Side-chain replacements in an antibody Fv against a DUF1318 domain-containing protein

The target is a DUF1318 domain-containing protein from Gammaproteobacteria.

Target sequence: MKKFLVSTFIALLTLSSVTISTASHAQQMTLQQAMDQLQQAKANGWVGEQPNGYLGVVEQTATAQQIAERINEARRQEYTRIAEENDIAVADVELLAGKRAIERSASGHFIKVDGQWRKKP

Starting design, heavy then light chain: VH: EVQLQQSGAELVRPGSSVKISCKGSGYDFTSYRTNWVKQRPGQGLEWIGQIKPKKGKTNYNGKFKGKATLTADKSSSTAYMQLSSLTSEDSAVYFCASSNKETGHAMEFWGQGTSVTVSS VL: DIVLTQSPASLTVSLGQRATISCRASESVELLDITFMHWYQQKPGQPPKLLIYRASILESGIPARFSGSGSRTDFTLTINPVEADDVATYYCQQSKDKPLTFGGGTKLEIK

Backbone model:
Amino acid sequence: MKKFLVSTFIALLTLSSVTISTASHAQQMTLQQAMDQLQQAKANGWVGEQPNGYLGVVEQTATAQQIAERINEARRQEYTRIAEENDIAVADVELLAGKRAIERSASGHFIKVDGQWRKKP
Amino acid sequence: EVQLQQSGAELVRPGSSVKISCKGSGYDFTSYRTNWVKQRPGQGLEWIGQIKPKKGKTNYNGKFKGKATLTADKSSSTAYMQLSSLTSEDSAVYFCASSNKETGHAMEFWGQGTSVTVSS
Amino acid sequence: DIVLTQSPASLTVSLGQRATISCRASESVELLDITFMHWYQQKPGQPPKLLIYRASILESGIPARFSGSGSRTDFTLTINPVEADDVATYYCQQSKDKPLTFGGGTKLEIK
């Protein structure tokens, strides 16, 4: 069950349905908008997965930065929840999630290896 | 320097109770769990239970429910274990040991041990 | 309860040789790719001392001649080379499930 939670957690970050009510300013991307754009952002080489469990910005654009920021905020909250549920350090959840995210990245998407961005074979 | 200082040896009669203290210093007492471990002469190690001092939550090995009672005083950074209804089977050295999430709950710091002898 | 079985119960080695101690768990001690197996050294009249945590991570202040390996249910503590100061009893211990449990111990002696 608990190993299943990490796989479900990664899928849930891509499937979050929390409705952000009204007060969003037009200038900021919502979590739902970032999630909807994530696969295209990866395919375009704008963002990539890192061993630390968080998206990094590969191509420095405002859109890439907003996508990474919103997704990473949601990921941090989920990593904290998982760590608390399982009585383990948040850093351990982050590293596991990063390892899984890199393993699951599609060929041609950027991943960070030894501090450098590379396209996954 | 991290230190766990336990109270001194106890010589007690059957049927009585004893309370052992474990004072921690050199670390954040409330961010660690305090474990208690029994070792009879020439024998292995047996986990009795643990206490999380922040809220006082305890977990016991089922073998020691009703025998051991764990408490803690955050203000003095001291954990306590009371053993009740003592018999000769309770004659042992008792250790306190501190653990946290960072080591996967390994018992990183240990007290010097408290010898309890139950004799008629 | 997770039962830990150590082997051998006692071990005699020459100075400078390799000592290998095995610990087998009755069920996996892994959770979220973290291994909750630890190794302790205990000399007579002393408390246990942590050597290795999470199967393979060396505790601060422990000499590099101690190492740990293994996963899920099968774990090994290796001392190489063995020195006179290593005469002690060694215990494995799991922290994955309560009650926390120890192996039965392995006495290391020098011939």

Every structure and outcome here is computed; no binder was made or tested, so all effects on binding are predictions. Residues are numbered sequentially along each chain.

Problem: In the first light-chain CDR (CDR-L1), p.Asp33Leu swaps an acid for a greasy side chain; in CDR-L2, p.Arg54His shortens a basic one. What happens to binding?

Solution: The modelled interaction gets much weaker, and the starting design remains the current lead. There, light Asp33 packs against target Leu96 and forms a salt bridge with target Arg100, while light Arg54 forms one with target Asp92. The variant yields no trustworthy pose. Leucine cannot replace the lost charge, a likely part of the trouble, but the two replacements can't be separated.

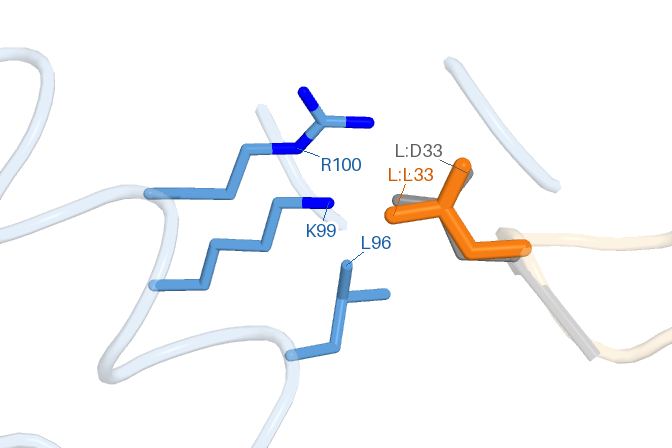
Light p.Asp33Leu near target Leu96, Lys99 and Arg100, laid onto the earlier pose; old side chain gray, new one orange, target residues blue. Dashes in these pictures mark polar contacts in a single prediction; only those that persist from model to model count as bonds in the text.

Problem: Light p.Leu32Ile, in CDR-L1, only reshapes a greasy side chain, while light p.Arg54Leu removes a positive charge from CDR-L2. Does the pair help?

Solution: No, it is expected to hurt badly, and the current lead stands. Light Leu32 packs on target Asn86 and Leu96 before the change, and light Arg54 pairs with target Asp92. Afterwards the model commits to no binding arrangement. Uncharged Leu54 cannot form that salt bridge, which probably matters, though Ile32 may contribute.

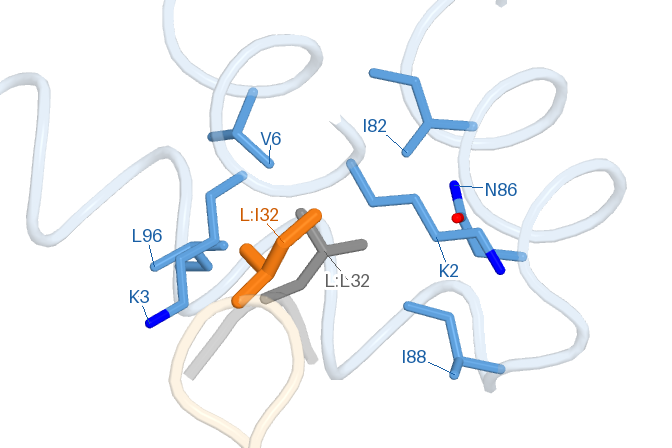
Light p.Leu32Ile near target Lys2, Lys3, Val6, Ile82, Asn86, Ile88 and Leu96, laid onto the earlier pose.

Problem: Two neighbors in CDR-L1 change together: light p.Leu32Met and light p.Asp33Ser. Can a flexible greasy side chain and a small polar one do the same work?

Solution: The modelled interaction gets weaker, so this variant is dropped. The lead's Leu32 packing on target Asn86 and Leu96, and its Asp33 salt bridge with target Arg100, have no reliable counterpart in the new model. Serine carries no charge to offer Arg100, which may explain part of the loss.

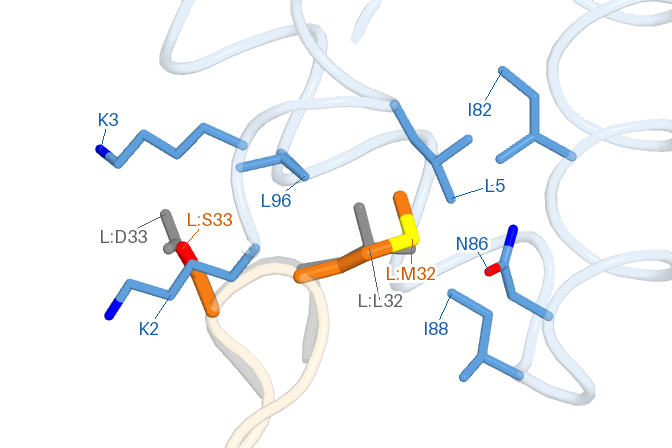
Light p.Leu32Met and p.Asp33Ser near target Lys2, Lys3, Leu5, Ile82, Asn86, Ile88 and Leu96.

Problem: Heavy p.Arg33Lys, in CDR-H1, exchanges one basic side chain for another. Light p.Leu31Arg, in CDR-L1, turns a greasy one into a basic one. What is the joint effect?

Solution: The modelled interaction gets stronger, and this variant becomes the current lead. Heavy Lys33 keeps the salt bridge with target Asp87. Light Leu31 had packed on target Lys2 and Asn86; Arg31 instead hydrogen-bonds to the backbone of Asn86. That new polar contact may help, but the pair shares the credit.

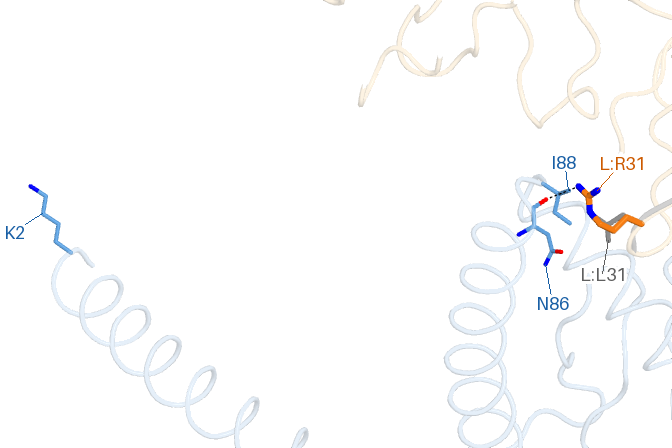
Light p.Leu31Arg near target Lys2, Asn86 and Ile88.

Problem: Heavy p.Lys101Arg, in CDR-H3, keeps a positive charge, and light p.Ile34Val, in CDR-L1, trims a greasy side chain. Is there a gain?

Solution: The prediction is essentially level, so the current lead is kept. Heavy Lys101 packs on target Ile88 and Ala89; Arg101 touches Glu84, Asp87 and Ile88 and adds a salt bridge with Asp87. Light Val34 still packs on target Asp92 but loses Ile88, which light Leu32 now reaches. Gains and losses may cancel.

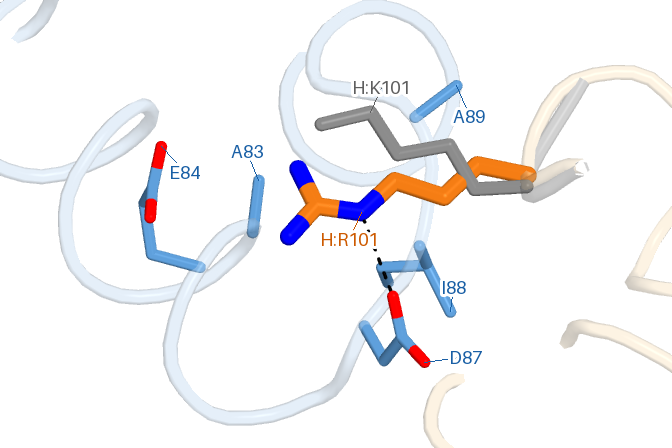
Heavy p.Lys101Arg near target Ala83, Glu84, Asp87, Ile88 and Ala89, with the old binder laid onto the new pose.

Problem: Heavy p.Lys101Arg appears again, now with light p.Phe36Met, which replaces an aromatic ring in CDR-L1 with a slimmer chain. Does this partner change the result?

Solution: Again there is no clear change, and the current lead stays. Heavy Arg101 forms salt bridges with target Glu84 and Asp87. Against that, light Met36 only grazes target Ile88, where Phe36 packed, and light Arg31 loses its hydrogen bond to the Asn86 backbone. The added charge pairing may be offset by these losses.

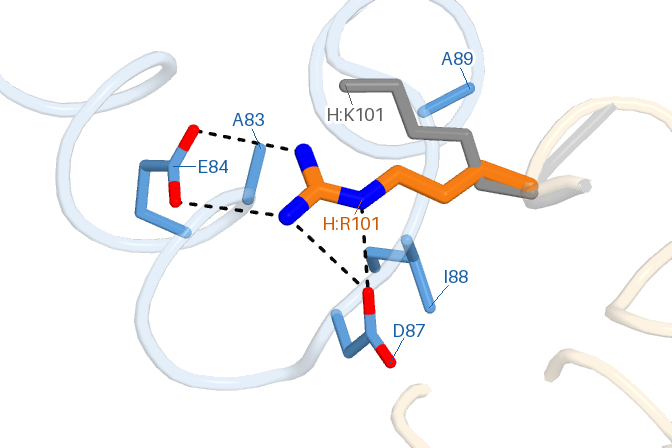
Heavy p.Lys101Arg near target Ala83, Glu84, Asp87, Ile88 and Ala89, with the old binder laid onto the new pose.

Problem: CDR-H3 takes two replacements, heavy p.Glu102Val and heavy p.His105Tyr. Can tyrosine stand in for histidine?

Solution: The pair is expected to hurt severely, and the current lead is unchanged. Heavy His105 hydrogen-bonds to target Asp87 and also to its backbone; Tyr105 keeps the first bond and packs on Asp87, but loses the backbone one. Glu102 makes only a glancing contact with target Ala89, and Val102 makes none. The lost bond may matter, yet seems small beside so large a drop.

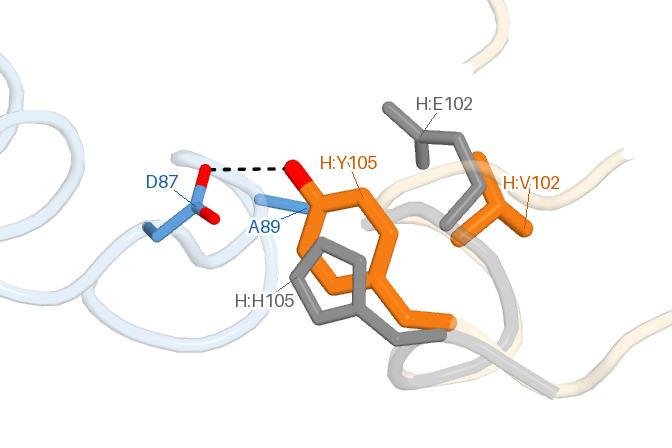
Heavy p.His105Tyr and p.Glu102Val near target Asp87 and Ala89.

Problem: Light p.Arg31Leu restores the starting residue in CDR-L1, and light p.Asp33Gly strips its neighbor of a side chain. What follows?

Solution: The modelled interaction gets weaker, and the current lead holds. Light Arg31's hydrogen bond to the target Asn86 backbone disappears, leaving Leu31 with faint contacts to Phe4 and Asn86. Gly33 hardly meets target Leu96, where Asp33 packed. Light Leu32 gains packing on Val6, which does not make up the difference. Having no side chain, glycine probably offers too little here.

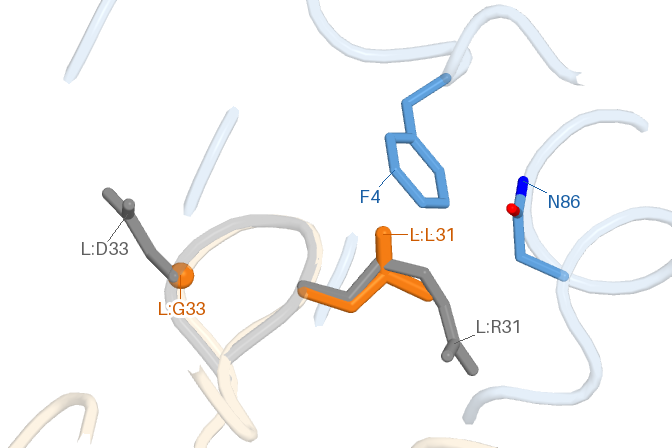
Light p.Arg31Leu near target Phe4 and Asn86, in the variant that also carries light p.Asp33Gly, with the old binder laid onto the new pose.

Problem: Heavy p.Ser99Asp adds a negative charge in CDR-H3, and light p.Ile34Val returns in CDR-L1. Does this combination do anything?

Solution: Yes, it is expected to help, and it becomes the current lead. Light Val34 keeps the packing on target Ile88 and Asp92 that Ile34 had, and light Leu32 now also packs on Ile88. Heavy residue 99 has no steady target contact before or after, so the contacts don't show what Asp99 contributes.

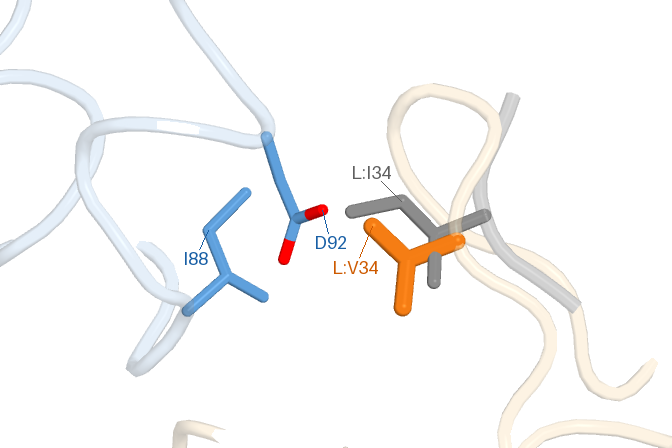
Light p.Ile34Val near target Ile88 and Asp92.

Problem: Two more CDR-L1 positions change: light p.Glu30Ile, from acid to greasy, and light p.Phe36Met, seen earlier with another partner. Which way does it go?

Solution: The modelled interaction gets stronger, and this variant is the new current lead. The direct contacts hardly explain it: light residue 30 touches nothing steadily either way, and Met36 only brushes target Asp87 and Ile88. Light Arg31 does gain packing on target Asn86. Neither replacement can be credited alone.

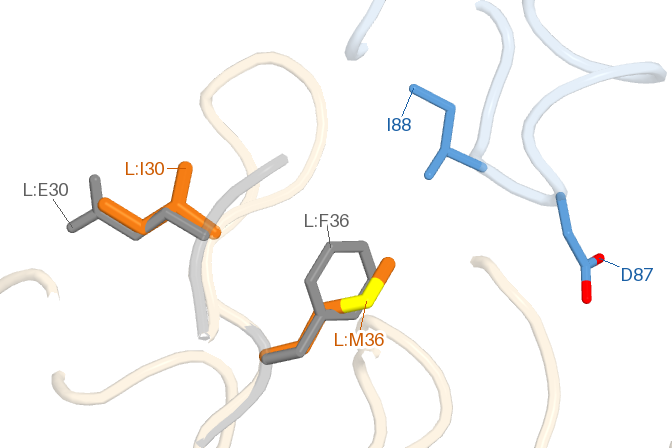
Light p.Phe36Met and p.Glu30Ile near target Asp87 and Ile88, with the old binder laid onto the new pose.

Problem: In CDR-L1, light p.Leu32Gly removes a side chain while light p.Asp33Tyr installs a large aromatic one. Can the ring compensate?

Solution: It is expected to hurt greatly, and the current lead stays. Light Leu32 packs on target Asn86, Ile88 and Leu96; Gly32 only skims the first two. Tyr33 still packs on Leu96 but loses Asp33's salt bridge with target Lys99, and light Arg31 loses its packing on Asn86. Less greasy surface and a missing charge are plausible causes.

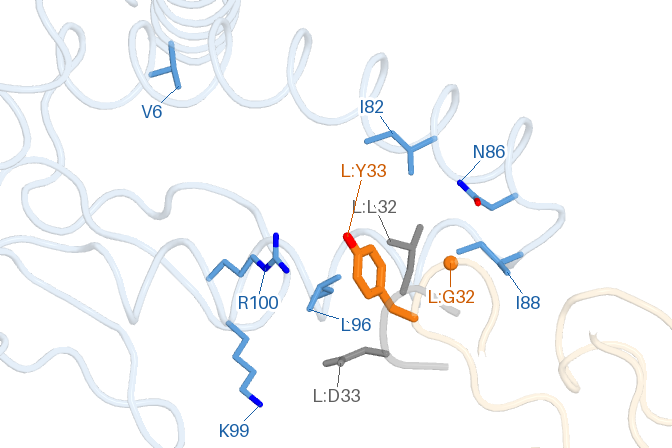
Light p.Leu32Gly and p.Asp33Tyr near target Val6, Ile82, Asn86, Ile88, Leu96, Lys99 and Arg100.

Problem: Light p.Val34Asp puts an acid in CDR-L1, and light p.Lys96Phe puts an aromatic ring in CDR-L3. Is either welcome?

Solution: Together they make the modelled interaction much weaker, and the lead is retained. Light Val34 packs on target Ile88 and Asp92, while Lys96 has no steady contact. No dependable pose emerges for the variant. An acid facing Asp92 would likely be repelled, though Phe96 can't be cleared of blame.

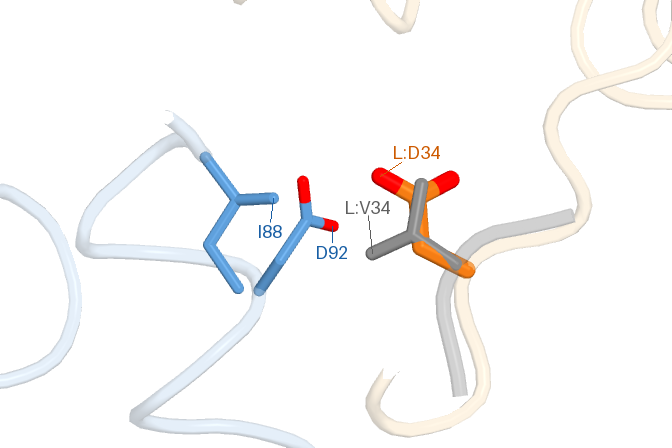
Light p.Val34Asp near target Ile88 and Asp92, laid onto the earlier pose.

Problem: Light p.Asp33Ser and light p.Val34Tyr sit side by side in CDR-L1, one losing charge, the other gaining bulk. How do they fare?

Solution: Poorly: a large predicted loss, with the current lead untouched. Asp33's salt bridge with target Lys99 and Val34's packing on Ile88 and Asp92 are replaced by nothing the model is sure of. Serine's missing charge and tyrosine's size are both reasonable suspects.

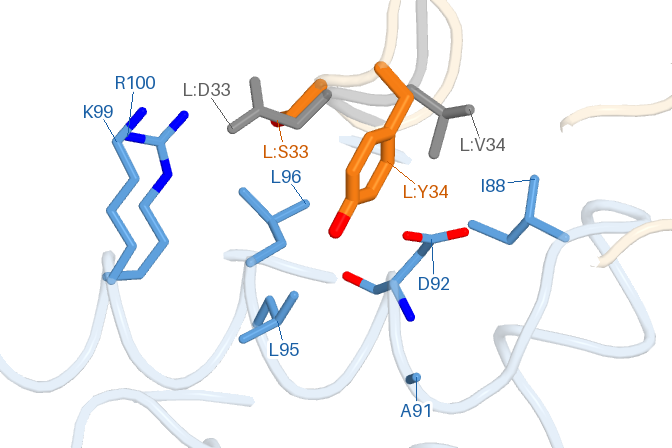
Light p.Val34Tyr and p.Asp33Ser near target Ile88, Ala91, Asp92, Leu95, Leu96, Lys99 and Arg100, laid onto the earlier pose.

Problem: Heavy p.Glu102Leu makes a CDR-H3 position greasy, and light p.Leu32Asp makes a CDR-L1 position acidic. What does the swap in character do?

Solution: It is expected to hurt badly, and the current lead remains. Light Leu32 packs on target Asn86, Ile88 and Leu96, whereas heavy Glu102 only grazes Ala89. The new model gives no believable pose. A charged side chain is probably a poor match for Ile88 and Leu96.

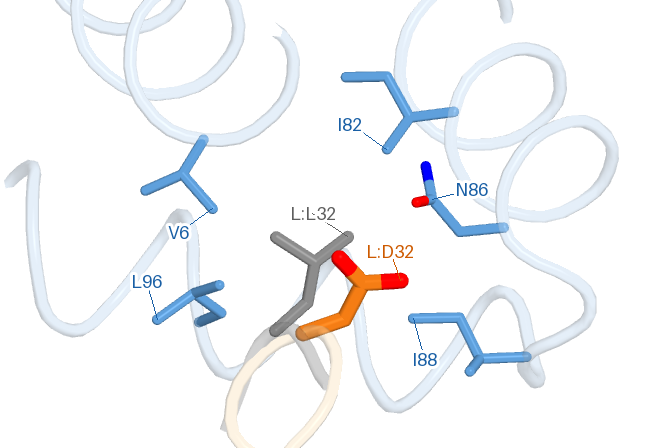
Light p.Leu32Asp near target Val6, Ile82, Asn86, Ile88 and Leu96, laid onto the earlier pose.

Problem: Heavy p.Lys33Arg brings back the starting residue in CDR-H1, alongside light p.Asp33Leu in CDR-L1. Is the lead improved?

Solution: No, the modelled interaction gets much weaker, and the lead is kept. Heavy Arg33 preserves the salt bridge with target Asp87. Light Leu33 still packs on target Leu96 but gives up the salt bridge with Lys99, so the lost charge is the likelier cause.

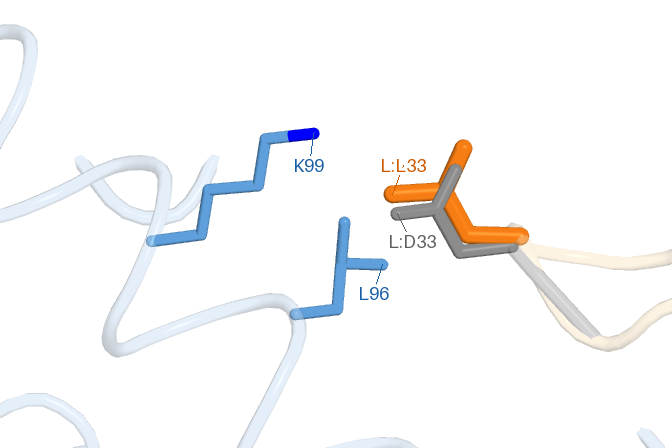
Light p.Asp33Leu near target Leu96 and Lys99.

The overall best is the variant that added light p.Glu30Ile and p.Phe36Met. It also carries heavy p.Arg33Lys and p.Ser99Asp and light p.Leu31Arg and p.Ile34Val, and its predicted binding is far better than the starting design's.

Final design, heavy then light chain: VH: EVQLQQSGAELVRPGSSVKISCKGSGYDFTSYKTNWVKQRPGQGLEWIGQIKPKKGKTNYNGKFKGKATLTADKSSSTAYMQLSSLTSEDSAVYFCASDNKETGHAMEFWGQGTSVTVSS VL: DIVLTQSPASLTVSLGQRATISCRASESVIRLDVTMMHWYQQKPGQPPKLLIYRASILESGIPARFSGSGSRTDFTLTINPVEADDVATYYCQQSKDKPLTFGGGTKLEIK

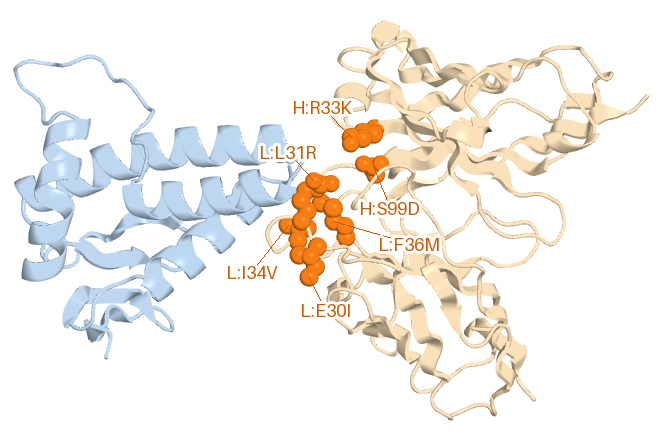
The whole final complex, target pale blue and binder pale orange, with side chains that differ from the start as orange spheres.

What this target wants, as far as the predictions go, is charge matched to charge around a small greasy patch. For target Asp87, they favor a basic side chain at heavy 33, where lysine and arginine both keep the salt bridge, and histidine at heavy 105. Heavy 101 accepts lysine or arginine about equally. For target Asp92, they favor keeping light Arg54; both variants that replace it fare far worse, though each carries a second change.

Light 33 calls for aspartate, which packs on Leu96 and can pair with Lys99 or Arg100. Leucine, serine, glycine and tyrosine all accompany losses, always with a partner replacement. Light 32 favors leucine against Asn86, Ile88 and Leu96; isoleucine, methionine, glycine and aspartate all appear in weaker variants. Light 34 suits a compact greasy residue, valine or isoleucine, while aspartate and tyrosine coincide with large losses. Arginine at light 31 looks favorable beside Asn86, again only in paired tests.

The predictions advise against losing charge at light 33 or 54, or placing an acid at light 32 or 34. The benefits seen with heavy Asp99, light Ile30 and light Met36 remain unexplained by direct contacts, so they are weaker guides.